# Fitting a helical minibinder to a sugar transporter

An acidic surface mixed with hydrophobic side chains poses a chemical problem: a binder has to cover the greasy parts without leaving nearby carboxylates cut off from both water and a partner. This site, on the PTS sugar transporter subunit IIBC from Lactobacillaceae, is such a surface.

The target sequence: MGKRNTFSQQAVDYLRDLGGCSNVDAIINCASRIRVTVKDIKLVASNRQFIADGAVNVVRHDKAIQVIVGLDVPQILSVMRQLISGLDIYDAELDEYGLTPIGEKATMLYECFGLDGNIQQITVSNNQIIVQVRDVSWVDPFDIMMQLGIGVTAVKTIDNRIFVDIADATDIARQMLMINMYKSKESMRNDNDQKNN

The starting minibinder, 87 residues long: MPSPEEEELFKKLKRQFRRRFKFYLRNGNPDPVLFALERFRRYAEEYGNPYLGDFVDYMEDFLENHDPNEDDLEYFVEALDYYMRRR

Co-folded model of the target and the binder:
Amino acid sequence: MGKRNTFSQQAVDYLRDLGGCSNVDAIINCASRIRVTVKDIKLVASNRQFIADGAVNVVRHDKAIQVIVGLDVPQILSVMRQLISGLDIYDAELDEYGLTPIGEKATMLYECFGLDGNIQQITVSNNQIIVQVRDVSWVDPFDIMMQLGIGVTAVKTIDNRIFVDIADATDIARQMLMINMYKSKESMRNDNDQKNN
Amino acid sequence: MPSPEEEELFKKLKRQFRRRFKFYLRNGNPDPVLFALERFRRYAEEYGNPYLGDFVDYMEDFLENHDPNEDDLEYFVEALDYYMRRR
């Protein structure tokens, strides 16, 4: 019981207890509880496990699970819905990212193209992710991309565009775009927090 | 004294290093981690930090000669924070 109890961590834990994002058929909030319909009840953890992960109680009837949480339901459910839709989250304090398989692949690939806004555009065509960069010298060697174990089968470049052959290219590119948007918002907040010296 | 831009870049390099290190622990391939160390070396040279540069050399040698574990990752991350601030 040494974990931080962030809304992100609670959302991850409850999704694990429910048998993973793929086991969730429907999810809605109801006052102080999270109401879930699951696909396979055999994948759902014991009530004791839910309580160990911070739930007050769990009520289950067939494939319907109610996780009783309290006042934090809206915040936790918001994260759960994001994860279920295939959009990963990043929590730098917990060093937890890639909470979905697509999110992990997208994060690892995203970071190959530079660290400081080097990505100008991300598009997808014919199982290729096409990344236009400002400066190709910031891009990881192509054999490194292929060695990440995320399904990259070929990489090539034409001028400042990097073409990455990868399974699930559309889903990965979608997540990379969302990561880039989150990173842009984070940078703008940090600039606003600077003090005059 | 590090600027906000310098600190933000260091934080991003640490995050990449940590992710690639955990991947190495799962699959046994050190090359992505070693390249992340090269980015730290370039950072150390650009901002004139020989203490950080020396520690990057130590980590590279360690990874070439030892099989790391999770405790090594935590030590390396903590030490990177320490050496980043030593001028």

All structures and outcomes here come from computation, not from laboratory measurement. Each mutant is made from the best design so far, called the parent.

## 1. What do Leu9Phe, Arg20Leu and Lys22Thr do?

All three sit in the binder's first helix, with unknown contacts because the starting design has no reliable placement on the target. The mutant comes out behind in the prediction. It cannot be placed either, so contacts offer no explanation.

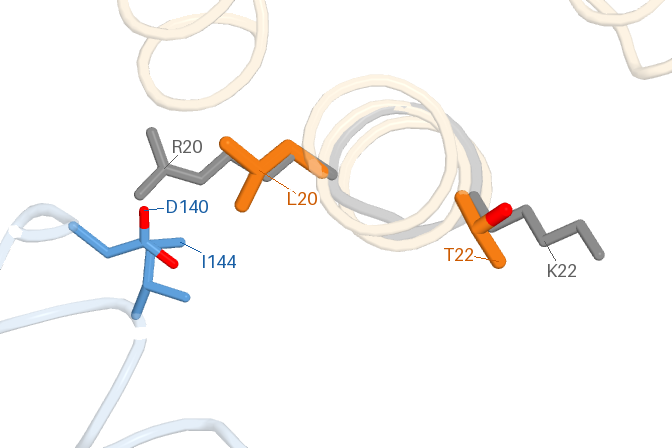
Arg20Leu and Lys22Thr near target Asp140 and Ile144, with the old binder overlaid on the new pose (old side chains gray, new orange, target residues blue). Throughout, dashed lines are the polar contacts of just the one model drawn; a bond that most other predictions lack is treated as absent in the text.

## 2. How do Arg18Gln, Arg19Glu and Phe23Glu fare?

These make helix 1, its partners still unknown, considerably less positive. The prediction puts the mutant behind. Repulsion from the acidic target is plausible, but no trustworthy pose supports it.

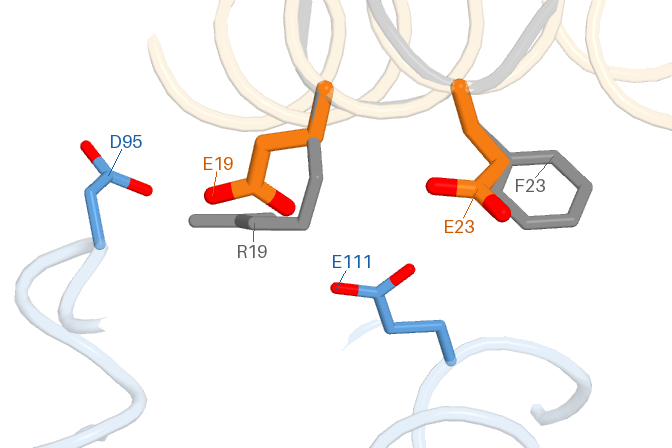
Arg19Glu and Phe23Glu near target Asp95 and Glu111, with the old binder overlaid on the new pose.

## 3. What about Leu13Ala and Arg15Val?

Two side chains in the unplaced first helix shrink, and one loses its charge. The result is about level with the parent, which stays. Docking remains uncertain.

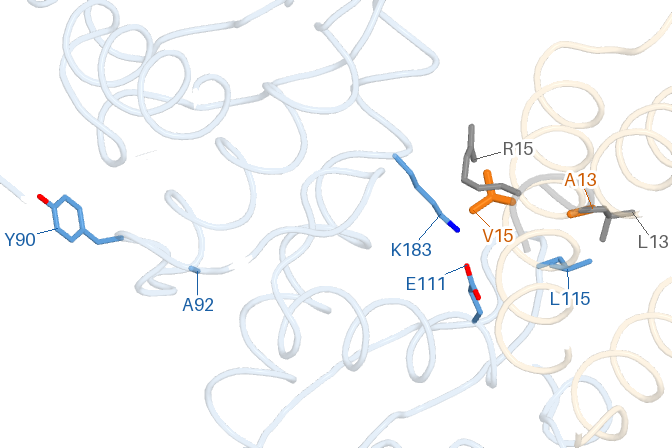
Arg15Val and Leu13Ala with target Ala92, Glu111 and Leu115.

## 4. Do Leu13Phe and Arg20Ile help?

Helix 1 becomes more hydrophobic, again at positions without known partners. This mutant falls behind in the prediction, with no dependable pose to show why.

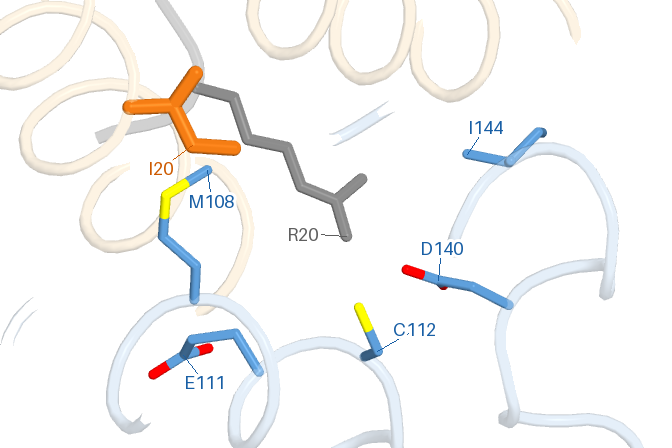
Arg20Ile with target Met108, Asp140 and Ile144.

## 5. What comes of Leu9Lys, Phe35Tyr and Arg39Lys?

Leu9 lies in helix 1 and the others in helix 2, all without established contacts. The mutant comes out ahead in the prediction and becomes the parent.

A credible pose now appears. Lys9 rests against target Leu115, Tyr35 covers target Asp140, Pro141 and Ile144, and Lys39 forms a salt bridge with that aspartate. A ring with a polar tip beside a positive charge probably suits this mixed patch, though no single mutation can take the credit.

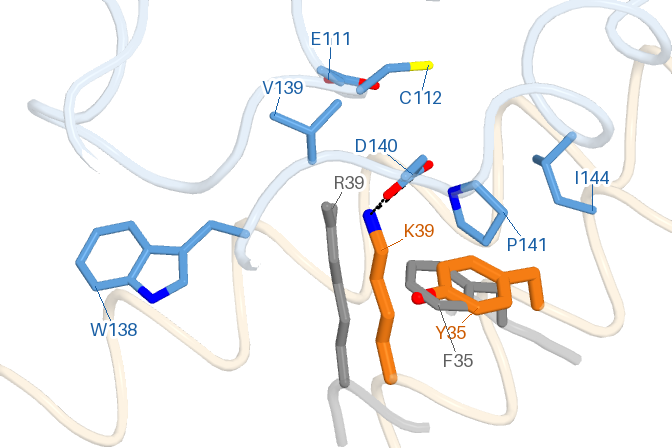
Arg39Lys and Phe35Tyr with target Asp140, Pro141 and Ile144.

## 6. How do Arg19Phe, Asn29Ala and Asp31Ser compare?

Arg19 pairs with the target's Glu111, lies against its Thr107 and Met108, and hydrogen-bonds to its Tyr97 backbone. Asn29, in the binder's loop, hydrogen-bonds to target Gln147, which Asp31 touches from helix 2. The mutant trails its parent in the prediction.

Phe19 keeps the packing and adds target Leu99, but cannot make arginine's polar contacts. Ala29 only grazes Gln147. These losses apparently outweigh Ser31's new hydrogen bond to Gln147 and a bridge from binder Arg15 to Glu111.

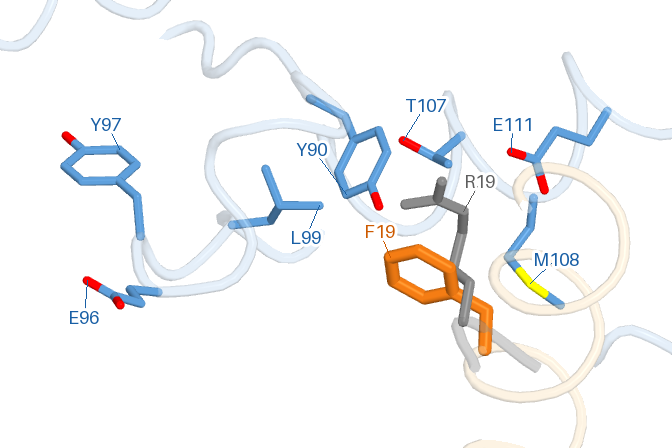
Arg19Phe with target Tyr97, Thr107, Met108 and Glu111.

## 7. What happens with Phe23Gln, Arg26Lys and Tyr43Met?

In helix 1, Phe23 leans on target Glu104 and Met108, and Arg26 pairs with Glu104. Tyr43, in helix 2, has no lasting contact. The prediction places this mutant ahead, so all three carry forward.

The pose shifts. Gln23 still touches Met108, Lys26 and Met43 hold nothing steadily, and several contacts elsewhere disappear. The contacts do not explain the gain.

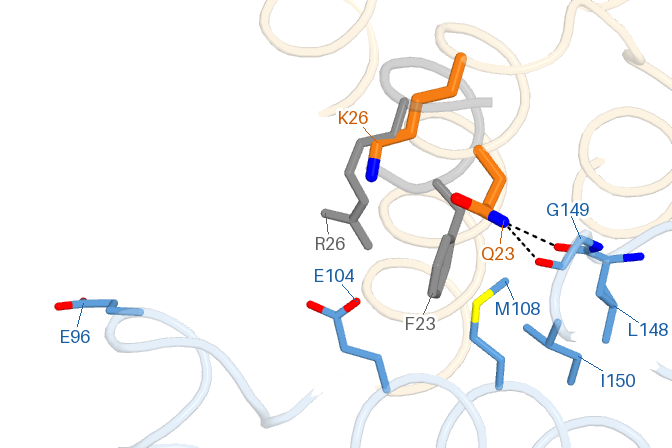
Phe23Gln and Arg26Lys with target Glu104, Met108 and Leu148.

## 8. Do Asp31Asn and Asp71Glu matter?

Asp31 now just brushes target Ile144 and Gln147, while Asp71 in helix 4 has no steady partner. The pair comes out ahead in the prediction and is kept.

Asn31 packs against Gln147 and hydrogen-bonds to it, while Glu71 stays unengaged. A neutral amide, able to donate as well as accept, may suit that glutamine. Binder Lys12 also loses a close approach to the like-charged target Lys183, which could contribute.

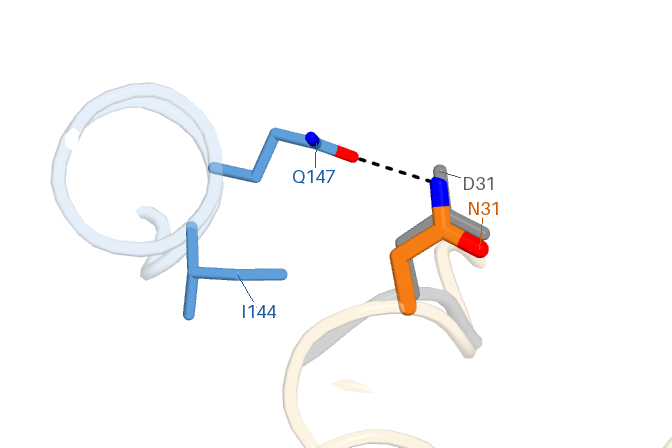
Asp31Asn with target Ile144 and Gln147.

## 9. Where do Arg19Phe, Gln23Leu and Pro32Ser lead?

Arg19 holds target Glu111, Thr107 and Met108. Gln23 now hydrogen-bonds to the target backbone at Leu148 and Gly149, and Pro32 in helix 2 sits against target Gln147 and Leu148. The mutant lands far behind in the prediction.

It has no reliable pose. Neither phenylalanine nor leucine can replace those polar bonds, a likely cost, though losing the proline may matter too.

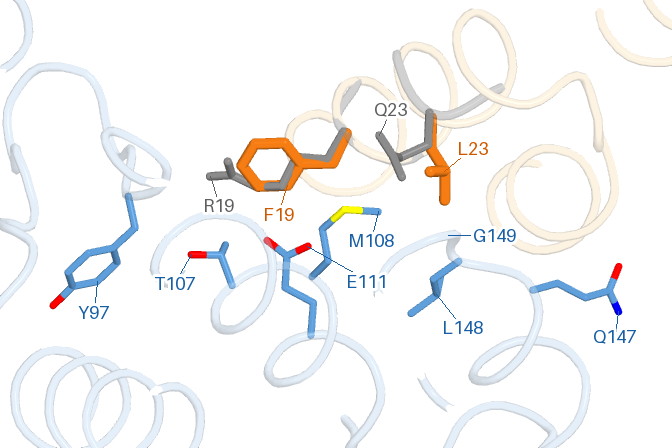
Arg19Phe and Gln23Leu overlaid on the parent's pose, with target Glu111, Leu148 and Gly149.

## 10. What do Arg19Asn and Lys39Val change?

Arg19 and Lys39 form salt bridges with target Glu111 and Asp140, respectively. In the prediction, the mutant finishes behind.

Asn19 retains only target Met108, and Val39 has no stable contact. Binder Arg15 switches from target Asp95 to Glu111, apparently without compensating. Both mutated positions probably need reach and positive charge.

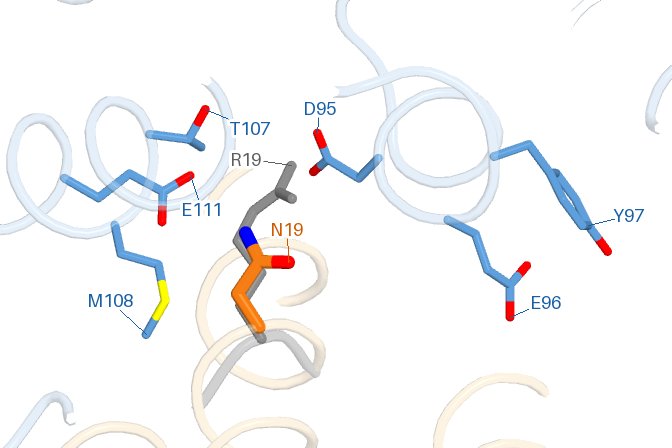
Arg19Asn with target Thr107, Met108 and Glu111.

## 11. How about Asn27Thr and Asn29Val?

Asn27, ending helix 1, skims target Gln147 and Gly149, while Asn29 hydrogen-bonds to Gln147. This mutant moves ahead in the prediction and takes over as parent.

Thr27 stays marginal, Val29 packs against Gln147, and binder Pro32 gains target Ile144. Binder positions 29 and 31 both lose their hydrogen bonds to Gln147, so snugger packing may be worth more here.

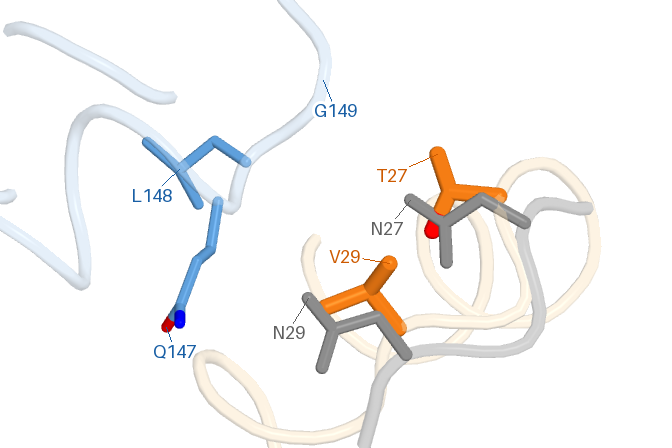
Asn27Thr and Asn29Val with target Gln147, Leu148 and Gly149.

## 12. What follows from Glu8Asp, Leu52Val and Tyr75Asp?

These residues, in helices 1, 3 and 4, make no consistent target contact. The prediction is roughly a tie, and the parent stays. Asp8 nears the like-charged target Asp116, but Val52 and Asp75 remain outside the interface, perhaps why little changes.

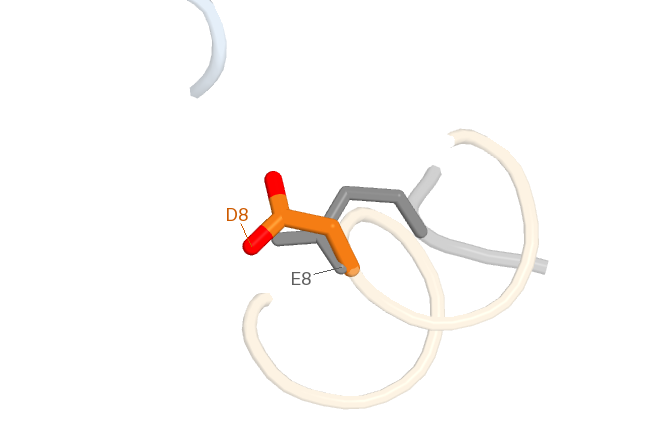
Glu8Asp, with no target residue near enough to draw.

## 13. How do Lys12Tyr, Arg15Lys and Val29Ser perform?

In helix 1, Lys12 lies on target Leu115 and pairs with target Asp116, while Arg15 touches target Asp95. Val29 meets target Gln147. The prediction leaves this mutant far behind.

Tyr12 hydrogen-bonds to the target backbone at Glu111 and Gly114 but gives up the salt bridge. Lys15 approaches the positive target Lys183, and Ser29 hardly reaches Gln147. Poorer charge pairing and looser packing likely outweigh the added hydrogen bonds.

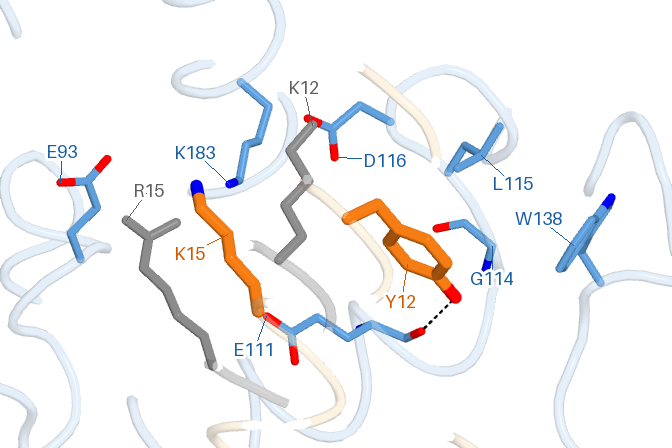
Lys12Tyr and Arg15Lys with target Glu111, Gly114, Asp116 and Lys183.

## 14. What is the effect of Glu8Ser, Arg15Glu and Pro32Leu?

Glu8 has no regular partner, Arg15 touches target Asp95, and Pro32 nestles against target Ile144, Gln147 and Leu148. The mutant comes out far behind in the prediction.

Ser8 stays unengaged, and Glu15 puts a negative charge beside Asp95. Leu32 keeps proline's neighbours, but binder Arg20 loses Leu148. Repulsion and altered packing could both contribute.

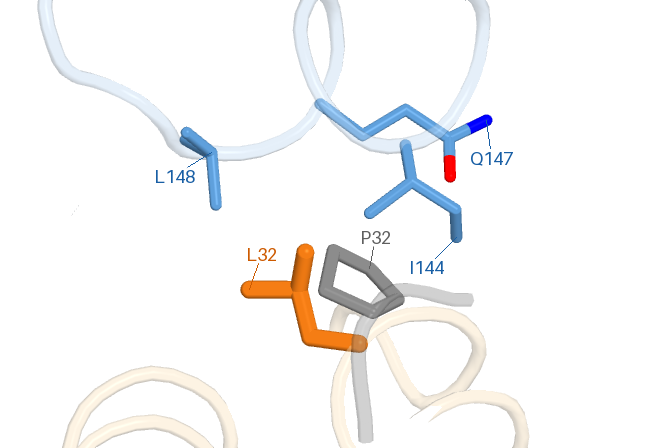
Pro32Leu with target Ile144, Gln147 and Leu148.

## 15. What do Pro32Leu and Tyr75Asp do together?

Pro32 occupies that same patch, while Tyr75 lies outside the interface. This pair ends up far behind in the prediction.

The pose shifts and Leu32 misses target Ile144, while binder Arg20, Gln23 and Asn31 each lose contact with a target partner. Since Tyr75Asp is tolerated in mutant 12, Pro32Leu is the likelier cause. Proline's compact, rigid ring may seat helix 2 in a way that neither leucine nor serine reproduces.

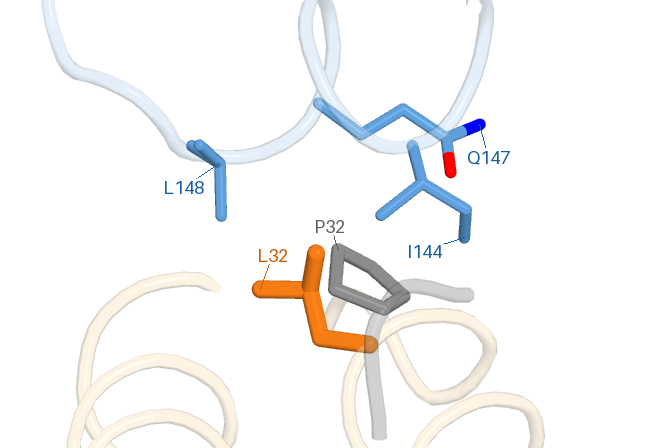
Pro32Leu beside target Ile144, Gln147 and Leu148.

## What this target wants

Mutant 11 is the best design, far ahead of the start in the prediction and with a confidently modelled interface. It carries Leu9Lys, Phe23Gln, Arg26Lys, Asn27Thr, Asn29Val, Asp31Asn, Phe35Tyr, Arg39Lys, Tyr43Met and Asp71Glu.

Its sequence: MPSPEEEEKFKKLKRQFRRRFKQYLKTGVPNPVLYALEKFRRMAEEYGNPYLGDFVDYMEDFLENHDPNEEDLEYFVEALDYYMRRR

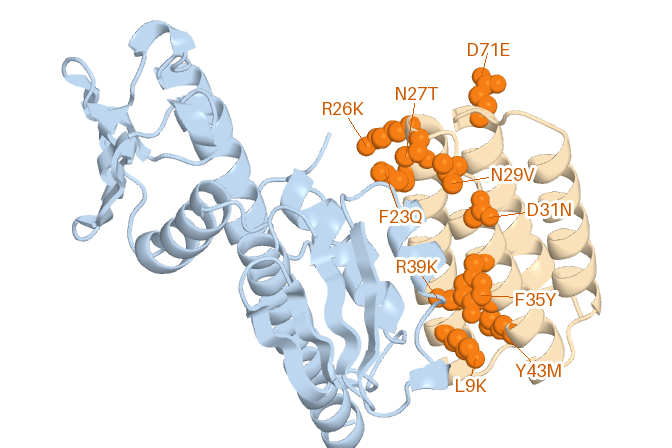
The final complex, with the target pale blue, the binder pale orange and side chains that differ from the start as orange spheres.

The predictions favor long, positive side chains facing the acids: binder Lys12 at target Asp116, Arg19 at Glu111, and Arg20 and Lys39 at Asp140. Binder Leu13 covers target Leu115, while the amides of binder Gln16 and Gln23 bond to the target backbone.

Around target Ile144, Gln147 and Leu148, they favor close packing by compact binder residues (Val29, Asn31 and especially Pro32), with the ring of Tyr35 extending over target Pro141.

They disfavor removing the positive charges at binder positions 12, 19, 20 and 39, putting an acid at 15, or replacing Pro32, although each lesson comes from grouped mutations. Extra hydrogen bonds or hydrophobic bulk appear to be poor substitutes for matched charge and shape.